# Fitting a nanobody to a charged loop and two helices

A binder that covers charged side chains takes away some of their water and must offer something in return. The site in this study, on a DUF1871 domain-containing protein from Paenibacillus, mixed acidic residues and lysines with a few nonpolar side chains, spread over a loop and two helices. The problem was to satisfy the polar groups while covering the greasy ones. All structures and binding effects described here were computed, not measured.

Target sequence: MDKNLNEIKEIINEWNPIKIEPLLDDEYTVEVQLINDYLQKHEDITFSDLGEKINDIFDNKFKGYFIKTEESFYIAKKILKTK

Starting nanobody (VHH): QVQLVQSGGGLVQAGGSLRLSCAASVRISSLYSMGWYRQAPGKQRELVADISRRGSTYYADSGKGRFTISRDNAKNTVYLQMNRLKPEDTAVYYCHAFRPSDTIEDAWGQGTQVTVSS

Predicted complex (target, then binder):
Amino acid sequence: MDKNLNEIKEIINEWNPIKIEPLLDDEYTVEVQLINDYLQKHEDITFSDLGEKINDIFDNKFKGYFIKTEESFYIAKKILKTK
Amino acid sequence: QVQLVQSGGGLVQAGGSLRLSCAASVRISSLYSMGWYRQAPGKQRELVADISRRGSTYYADSGKGRFTISRDNAKNTVYLQMNRLKPEDTAVYYCHAFRPSDTIEDAWGQGTQVTVSS
């Protein structure tokens, strides 16, 4: 299990922006993988770049249930802190 | 604690330019990122631009193509060059720095008024 991937998963699950209840551990697996893939392709990144990418990922997946938010920038800071 | 001291700003006619400066009390290469936010009266504070410790930049749509963020590590200073200013750019501009610690730590400058007259 990739340590970075698991840390991203824990942060995203705690955030739970869609407010899924009950939240299964693997509910956001696709989104977590997309975030990890983006980080692997971008050696140096600002939290704002990552935050907008997170907004795009969730907006594309959850049209009608997710609204782009400044919370994604805070989540990006948490993810980048772990690197 | 990181301290941020801003300079620059003021009144300018539409179409004009200003450069904002922000000096840090620590080496800026040790910060995750630095950047600029702005807040107009009655609006929420919004990101303008930020720059990573290795120099990667990000720009919000409102200033993309008109604003340039840069840094000078020797002077511990980050700059925001604002060109082709519009009245809607009128706001208080805040310098921001992000330093990870046991908790997320943000530092903010004192704010600089930018006023763009038509």

Numbering runs sequentially along each chain, without an antibody scheme. Initially, the binder's CDR2 lay against target D44 and T46 in the loop and S48, D49 and E52 in the adjoining helix. CDR3 reached target F47 and the other helix, around K77 and K81. Each mutant was built from the best design so far, called the reference, and compared with it.

## P100V

With P100V, predicted binding suffered. Binder P100, in CDR3, had rested against target K81, but the valine mutant could not be placed with confidence. Proline restricts the backbone, so its removal may have loosened this version of the loop.

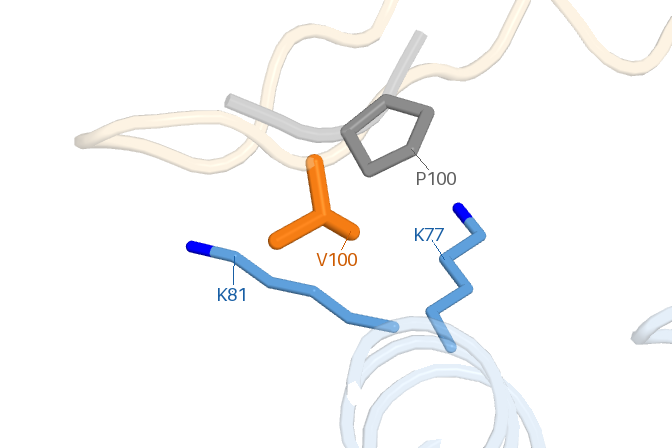
P100V near target K77 and K81, with the old side chain gray, the new one orange and target residues blue, as in all close-ups. In every panel, a dashed line is a polar contact in that particular model; the description keeps to bonds found in a majority of the models.

## Y58R and P100Y

The Y58R/P100Y mutant was predicted to be a weaker binder than the reference. Binder Y58, in CDR2, had lain across target S48, D49 and E52, while P100 met target K81. Arginine might seem a natural partner for those acids, yet no reliable complex emerged, and either mutation could have been responsible.

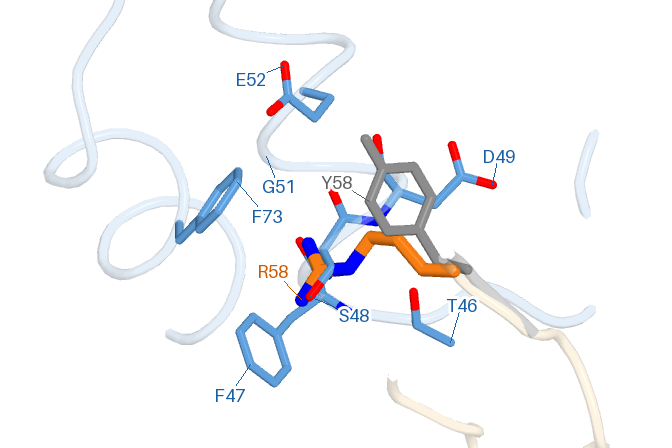
Y58R, laid onto the earlier pose, near target S48, D49 and E52.

## R54K

For R54K, predicted affinity rose. Both arginine and lysine at this CDR2 position packed against target D44, keeping a positive charge near the acid. The unchanged contact did not explain the gain. R54K was carried forward into the new reference.

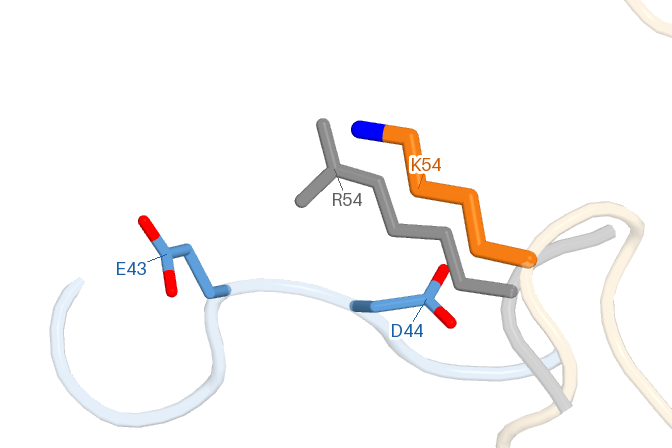
R54K beside target E43 and D44.

## S52P and S56N

In predicted binding, the S52P/S56N mutant was severely impaired. Both CDR2 serines had hydrogen-bonded to target D44, with S56 engaging it through backbone as well as side chain. The mutant had no dependable pose. Proline may have distorted the turn, or the longer asparagine may have misplaced its bonding groups.

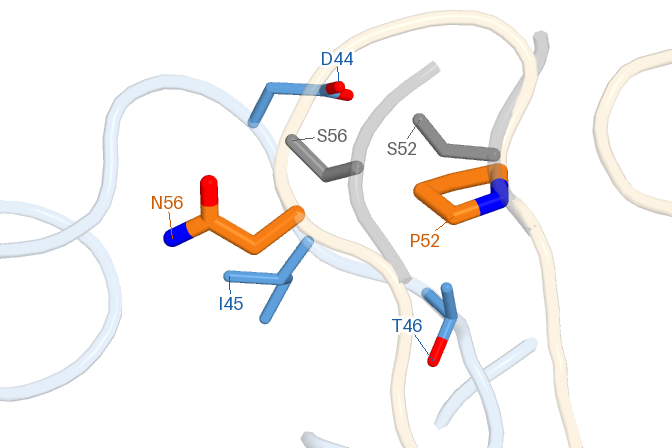
S52P and S56N, laid onto the earlier pose, beside target D44, I45 and T46.

## I51Y and Y58D

Relative to the reference, I51Y with Y58D made a far poorer binder in the model. Binder I51 had only grazed target T46, whereas Y58 covered target S48, D49 and E52. New contacts could not be assigned. Aspartate plausibly repelled those acids, though a bulky tyrosine at 51 could also have disturbed CDR2.

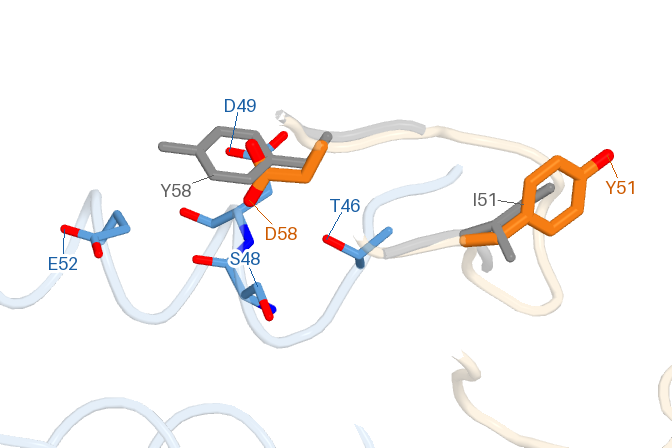
Y58D and I51Y, laid onto the earlier pose, near target T46, S48, D49 and E52.

## S52D

With S52D alone, computed binding suffered badly. The binder's hydroxyl that had bonded to target D44 became a carboxylate, and the model found no convincing placement. The likely cause was two negative groups forced together, with little room for water between them.

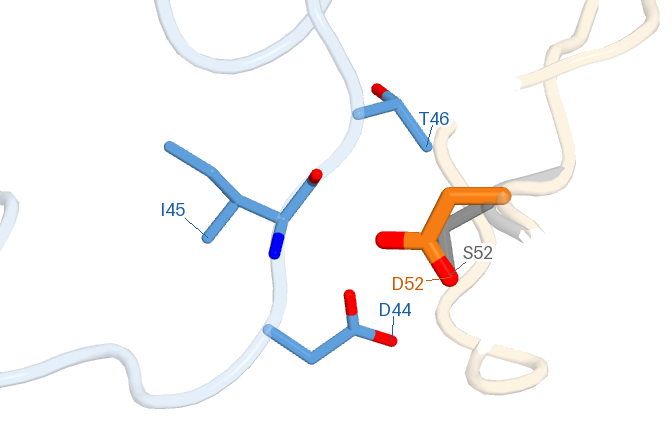
S52D, laid onto the earlier pose, next to target D44, I45 and T46.

## S52A and Y58H

The S52A/Y58H mutant was predicted to be a stronger binder. A52 gave up the hydrogen bond to target D44 and packed against D44 and T46 instead, so the hydroxyl had been dispensable in this setting. H58 kept the tyrosine's packing, reached target T46, and hydrogen-bonded to target S48 and E52. Its compact ring, able to donate and accept hydrogen bonds, seemed suited to this polar patch.

Elsewhere, binder framework residue L47 gained packing on target F47 and a backbone hydrogen bond to target E70, and the binder's K54 backbone bonded to target D44. The credit could not be divided, and both mutations were carried forward.

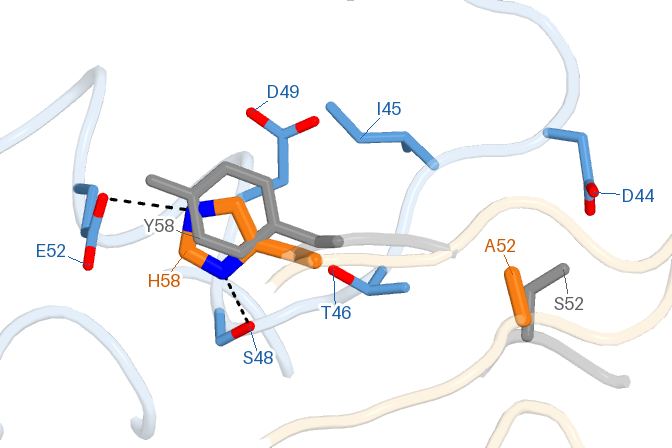
Y58H and S52A against target D44, T46, S48, D49 and E52.

## F98M and D102S

For the CDR3 mutant F98M/D102S, expected affinity fell. Binder F98 had packed on target F47 and K77; methionine kept K77 and reached L80 and K81 but left F47. S102 only brushed target K81, losing the backbone hydrogen bond made by D102. Binder H96 gained a hydrogen bond to target K77, while binder I104 came away from target Y74, K77 and K78. The lost aromatic pairing and loop packing may have outweighed the additions.

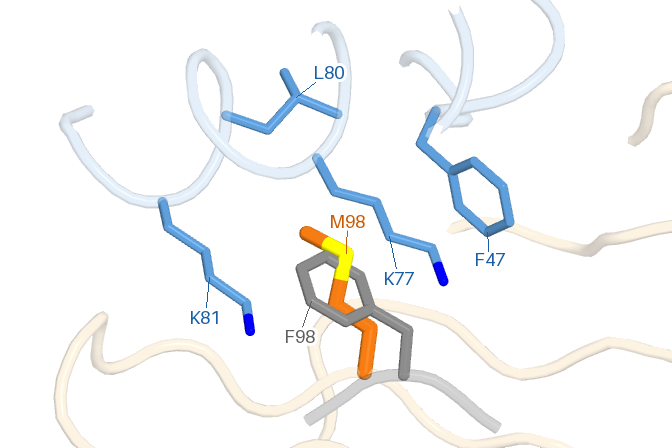
F98M among target F47, K77, L80 and K81.

## D50S and D102F

Modelled binding was greatly impaired by D50S with D102F. Binder D50, in CDR2, had hydrogen-bonded to target T46 and S48, including the S48 backbone, and binder D102 had bonded to target K81. No trustworthy pose remained. The first turn of a helix exposes backbone NH groups that suit a carboxylate, a role serine would probably fill poorly, although D102F could also have contributed.

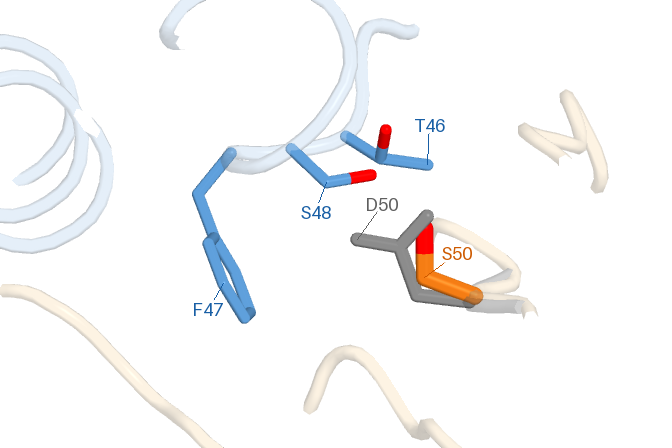
D50S, laid onto the earlier pose, facing target T46, F47 and S48.

## S33P and I51A

Together, S33P and I51A made a much poorer binder by prediction, with no settled position on the target. Binder S33, in CDR1, had made only glancing contact with target F47, as had binder I51 with target T46. Such slight contacts did not explain the loss; the mutations may have disturbed the nanobody's own loop supports.

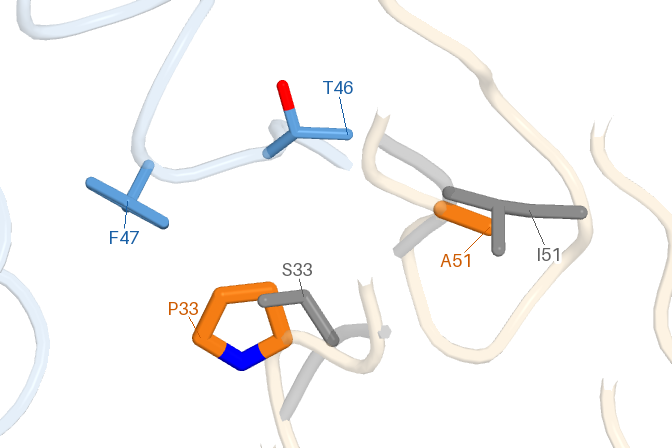
S33P and I51A near target T46 and F47.

## Y32S, D50Y and I104V

With Y32S, D50Y and I104V, predicted binding suffered heavily and the pose became uncertain. Binder Y32 had packed on target L80, and I104 on target Y74, K77 and K78; both side chains shrank. Meanwhile, a large ring replaced the binder carboxylate that bonded to target T46 and S48. Crowding there was plausible, but no mutation was isolated.

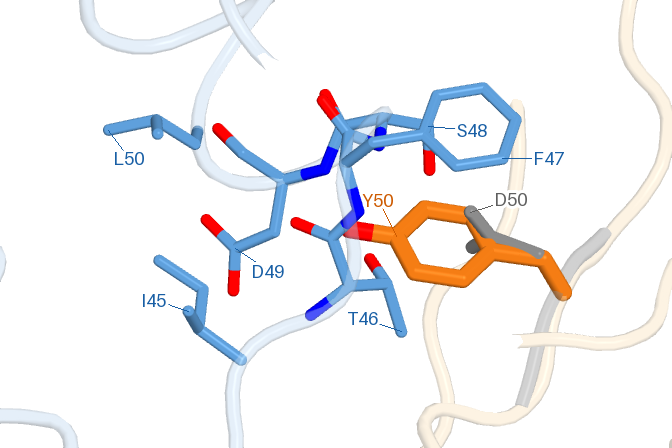
D50Y, laid onto the earlier pose, near target T46, F47 and S48.

## I51S, T57D and D102F

The I51S/T57D/D102F mutant was expected to be a far weaker binder. Binder I51 and T57 had been at the fringe of target T46, and D102 had made its backbone bond to target K81. Without a reliable complex, the cause stayed open: lost support within CDR2, extra negative charge near an acidic surface, or bulk in CDR3.

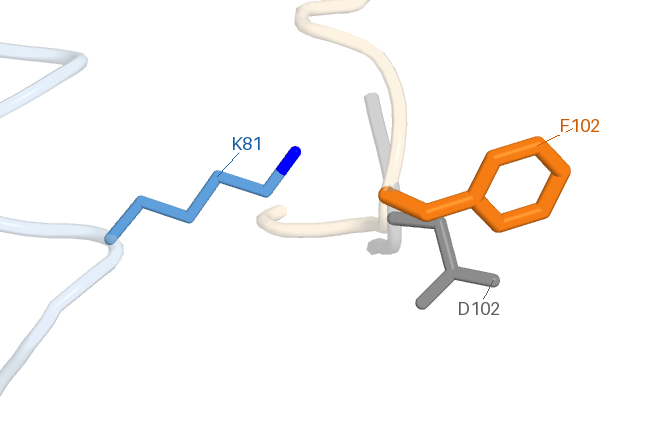
D102F near target K81.

## F98T and D102W

For F98T with D102W, computed affinity fell steeply, and the binder could not be positioned reliably. Threonine was probably too short to span target F47 and K77 as binder F98 had. Tryptophan at 102 also put a large ring where the binder's backbone had bonded to target K81. Every mutant with an aromatic residue at 102 had fared badly, though always with other mutations present.

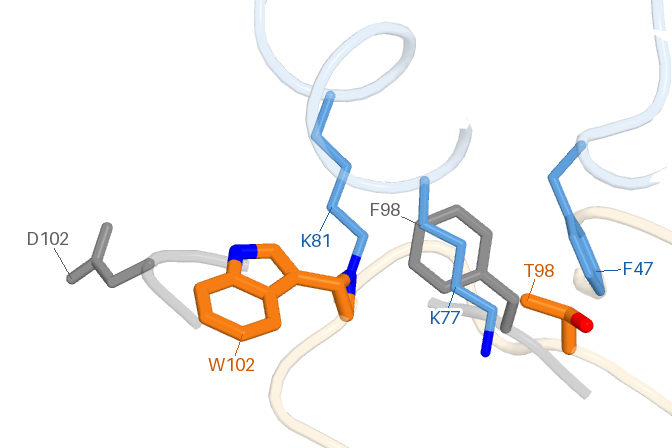
F98T and D102W near target F47, K77 and K81.

## H58F

Predicted binding was impaired by H58F. Phenylalanine still packed on target S48, D49 and E52, but lost the T46 contact and could not make histidine's hydrogen bonds to S48 and E52. Binder A52 and P100 picked up target I45 and L80, respectively, while binder Y32 left target L80 and binder L47 left target F47 and E70. This single mutation suggested that the patch rewarded a ring's polar atoms as well as its shape.

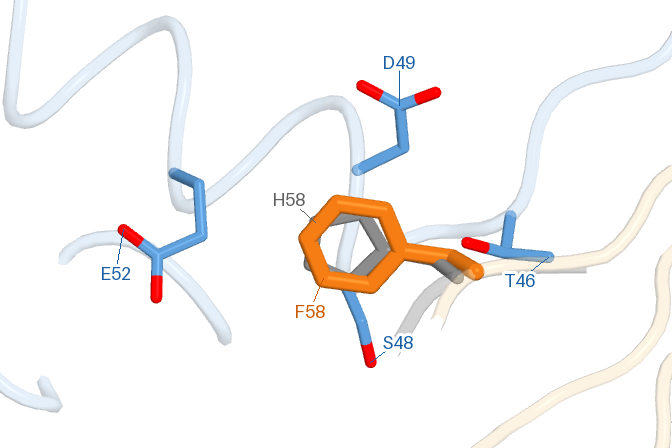
H58F over target T46, S48, D49 and E52.

## D50S, A52S and H58F

Relative to the reference, D50S, A52S and H58F made a far poorer predicted binder, with no credible pose. Binder D50 and H58 had both hydrogen-bonded to target S48, and A52 had packed on target D44 and T46. Serine at 52 had been workable in the starting design, and H58F alone had cost less. Suspicion therefore fell on D50S, or on removing both partners of target S48 at once.

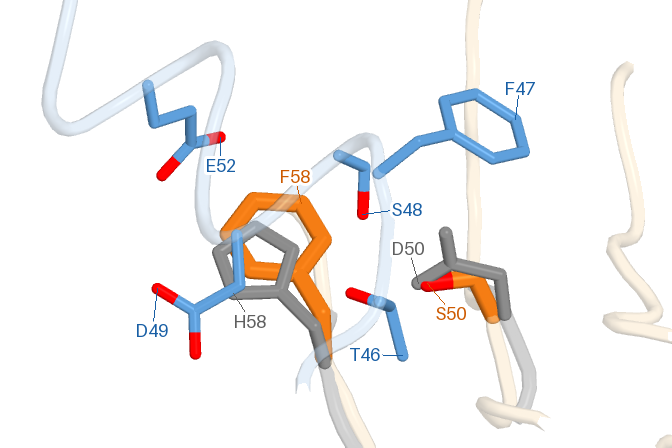
H58F and D50S, laid onto the earlier pose, near target T46, S48, D49 and E52.

## P100V, D102P and I104L

With P100V, D102P and I104L in CDR3, modelled binding improved. Binder P100 had no lasting contact in this reference, whereas V100 packed on target L80. P102 only skimmed target K81, and the backbone hydrogen bonds from binder positions 101 and 102 disappeared. L104 made its own backbone bond to K81, in place of isoleucine's packing on target Y74, K77 and K78.

Farther away, binder Y32 gained target I45, framework Y37 gained target F47, and the binder's R53 backbone bonded to target D44, while binder A52 and H58 lost target T46. P100V had hurt on its own in the starting design, so context evidently mattered; perhaps the new proline restored some stiffness to the loop. All three mutations were carried forward.

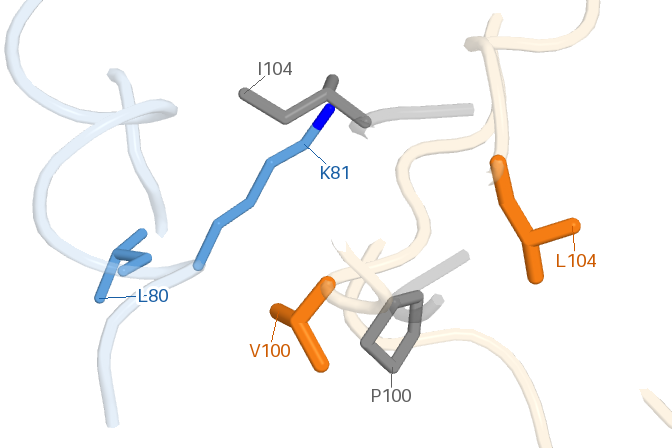
I104L and P100V near target L80 and K81, with the old binder laid onto the new pose.

## Y32S and S33G

The CDR1 mutant Y32S/S33G was computed to be a weaker binder. Binder Y32 had packed on target I45 and L80 and hydrogen-bonded to the I45 backbone, while S33 lay at the edge of target F47. Neither replacement held a contact. Binder V100 also lost target L80, although A52 and H58 regained target T46. Losing the tyrosine's bridge between loop and helix was the likeliest cause, with glycine's flexibility another possibility.

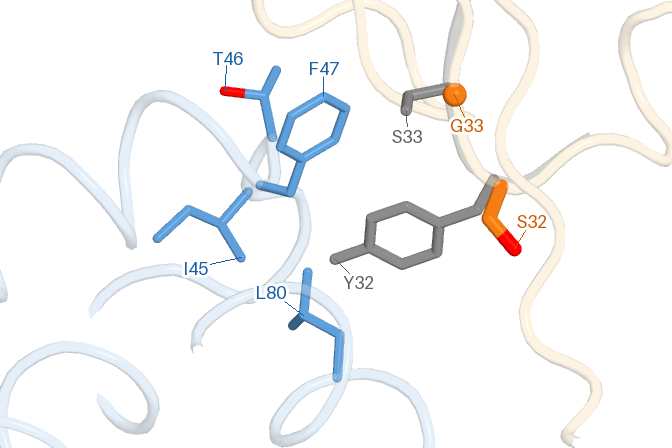
Y32S and S33G near target I45, T46, F47 and L80.

## L31F and V100A

For L31F with V100A, predicted affinity rose. Neither leucine nor phenylalanine at CDR1 position 31 made a persistent target contact, and alanine at 100 packed on target L80 as valine had. The new contacts lay elsewhere: binder Y32 and S33 met target T46, and binder A52 met target I45. A small resettling of the loops could have accounted for the gain. Both mutations entered the reference.

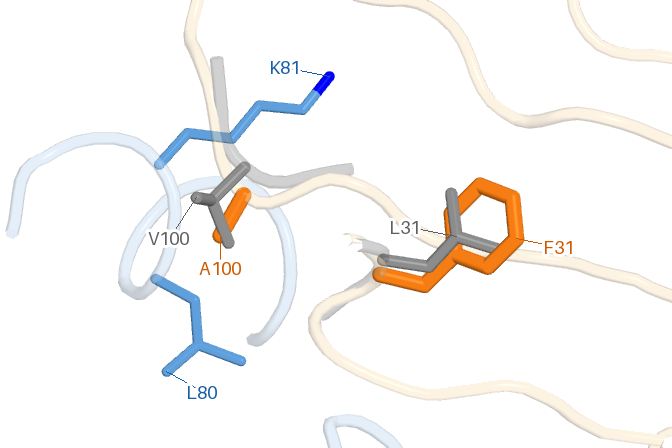
V100A and L31F, with target L80 and K81.

## S29D, R99Y and A100V

In predicted binding, the S29D/R99Y/A100V mutant was essentially unchanged. Binder position 29 stayed out of contact, position 99 remained marginal to target K81, and valine at 100 kept the packing on target L80. Binder Y32 and S33 lost target T46 without evident cost, which cautioned against crediting those contacts for the previous gain. The reference was retained.

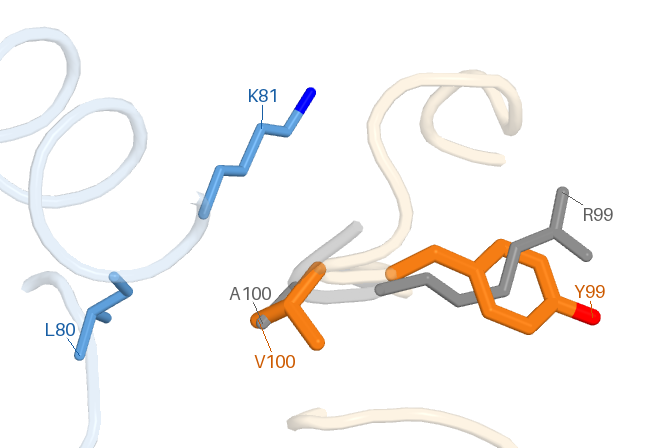
A100V and R99Y near target L80 and K81.

## The resulting design

The best design overall was the L31F/V100A mutant, which differed from the start by L31F, S52A, R54K, Y58H, P100A, D102P and I104L. It was predicted to bind far better than the starting nanobody, with moderate confidence in the modelled interface.

Final sequence: QVQLVQSGGGLVQAGGSLRLSCAASVRISSFYSMGWYRQAPGKQRELVADIARKGSTHYADSGKGRFTISRDNAKNTVYLQMNRLKPEDTAVYYCHAFRASPTLEDAWGQGTQVTVSS

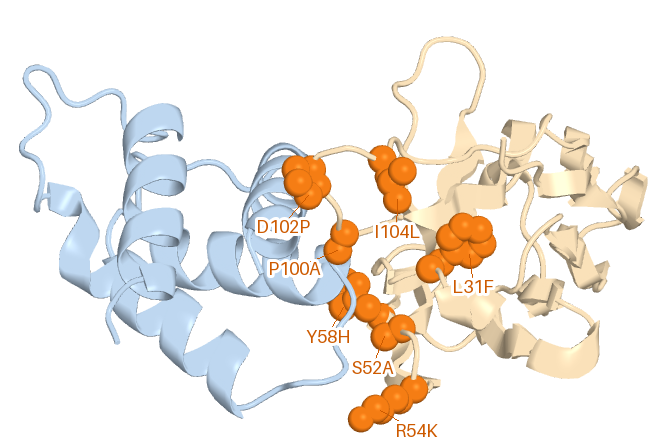
The final complex, with the target pale blue, the binder pale orange and side chains that differ from the start shown as orange spheres.

## What this target asked of a binder

At the target's loop and adjoining helix, the predictions favored a close polar fit from CDR2. Target D44 was held by binder S56 and the backbone of residues 53 to 56, with lysine preferred to arginine at 54 and a small, uncharged residue at 52. Binder D50 supplied a carboxylate for target T46 and S48, and every mutant that replaced it fared far worse, though none did so in isolation. Over target S48, D49 and E52, a hydrogen-bonding histidine at binder position 58 was favored over phenylalanine.

On the nonpolar side, the predictions favored surrounding target F47 with binder Y37, L47, H96 and F98, and bridging target I45 and L80 with binder Y32. Alanine or valine at binder position 100 suited target L80 in the CDR3 that carried P102 and L104. Binder D106 kept a salt bridge to target K77, although it was never varied.

The clearest thing to avoid was an acid at binder position 52, facing target D44. Less certainly, because they came in combinations, the predictions disfavored an acid at 58, proline at 33 or 52, replacement of I51, loss of the rings at 32 and 98, and aromatic bulk at 102.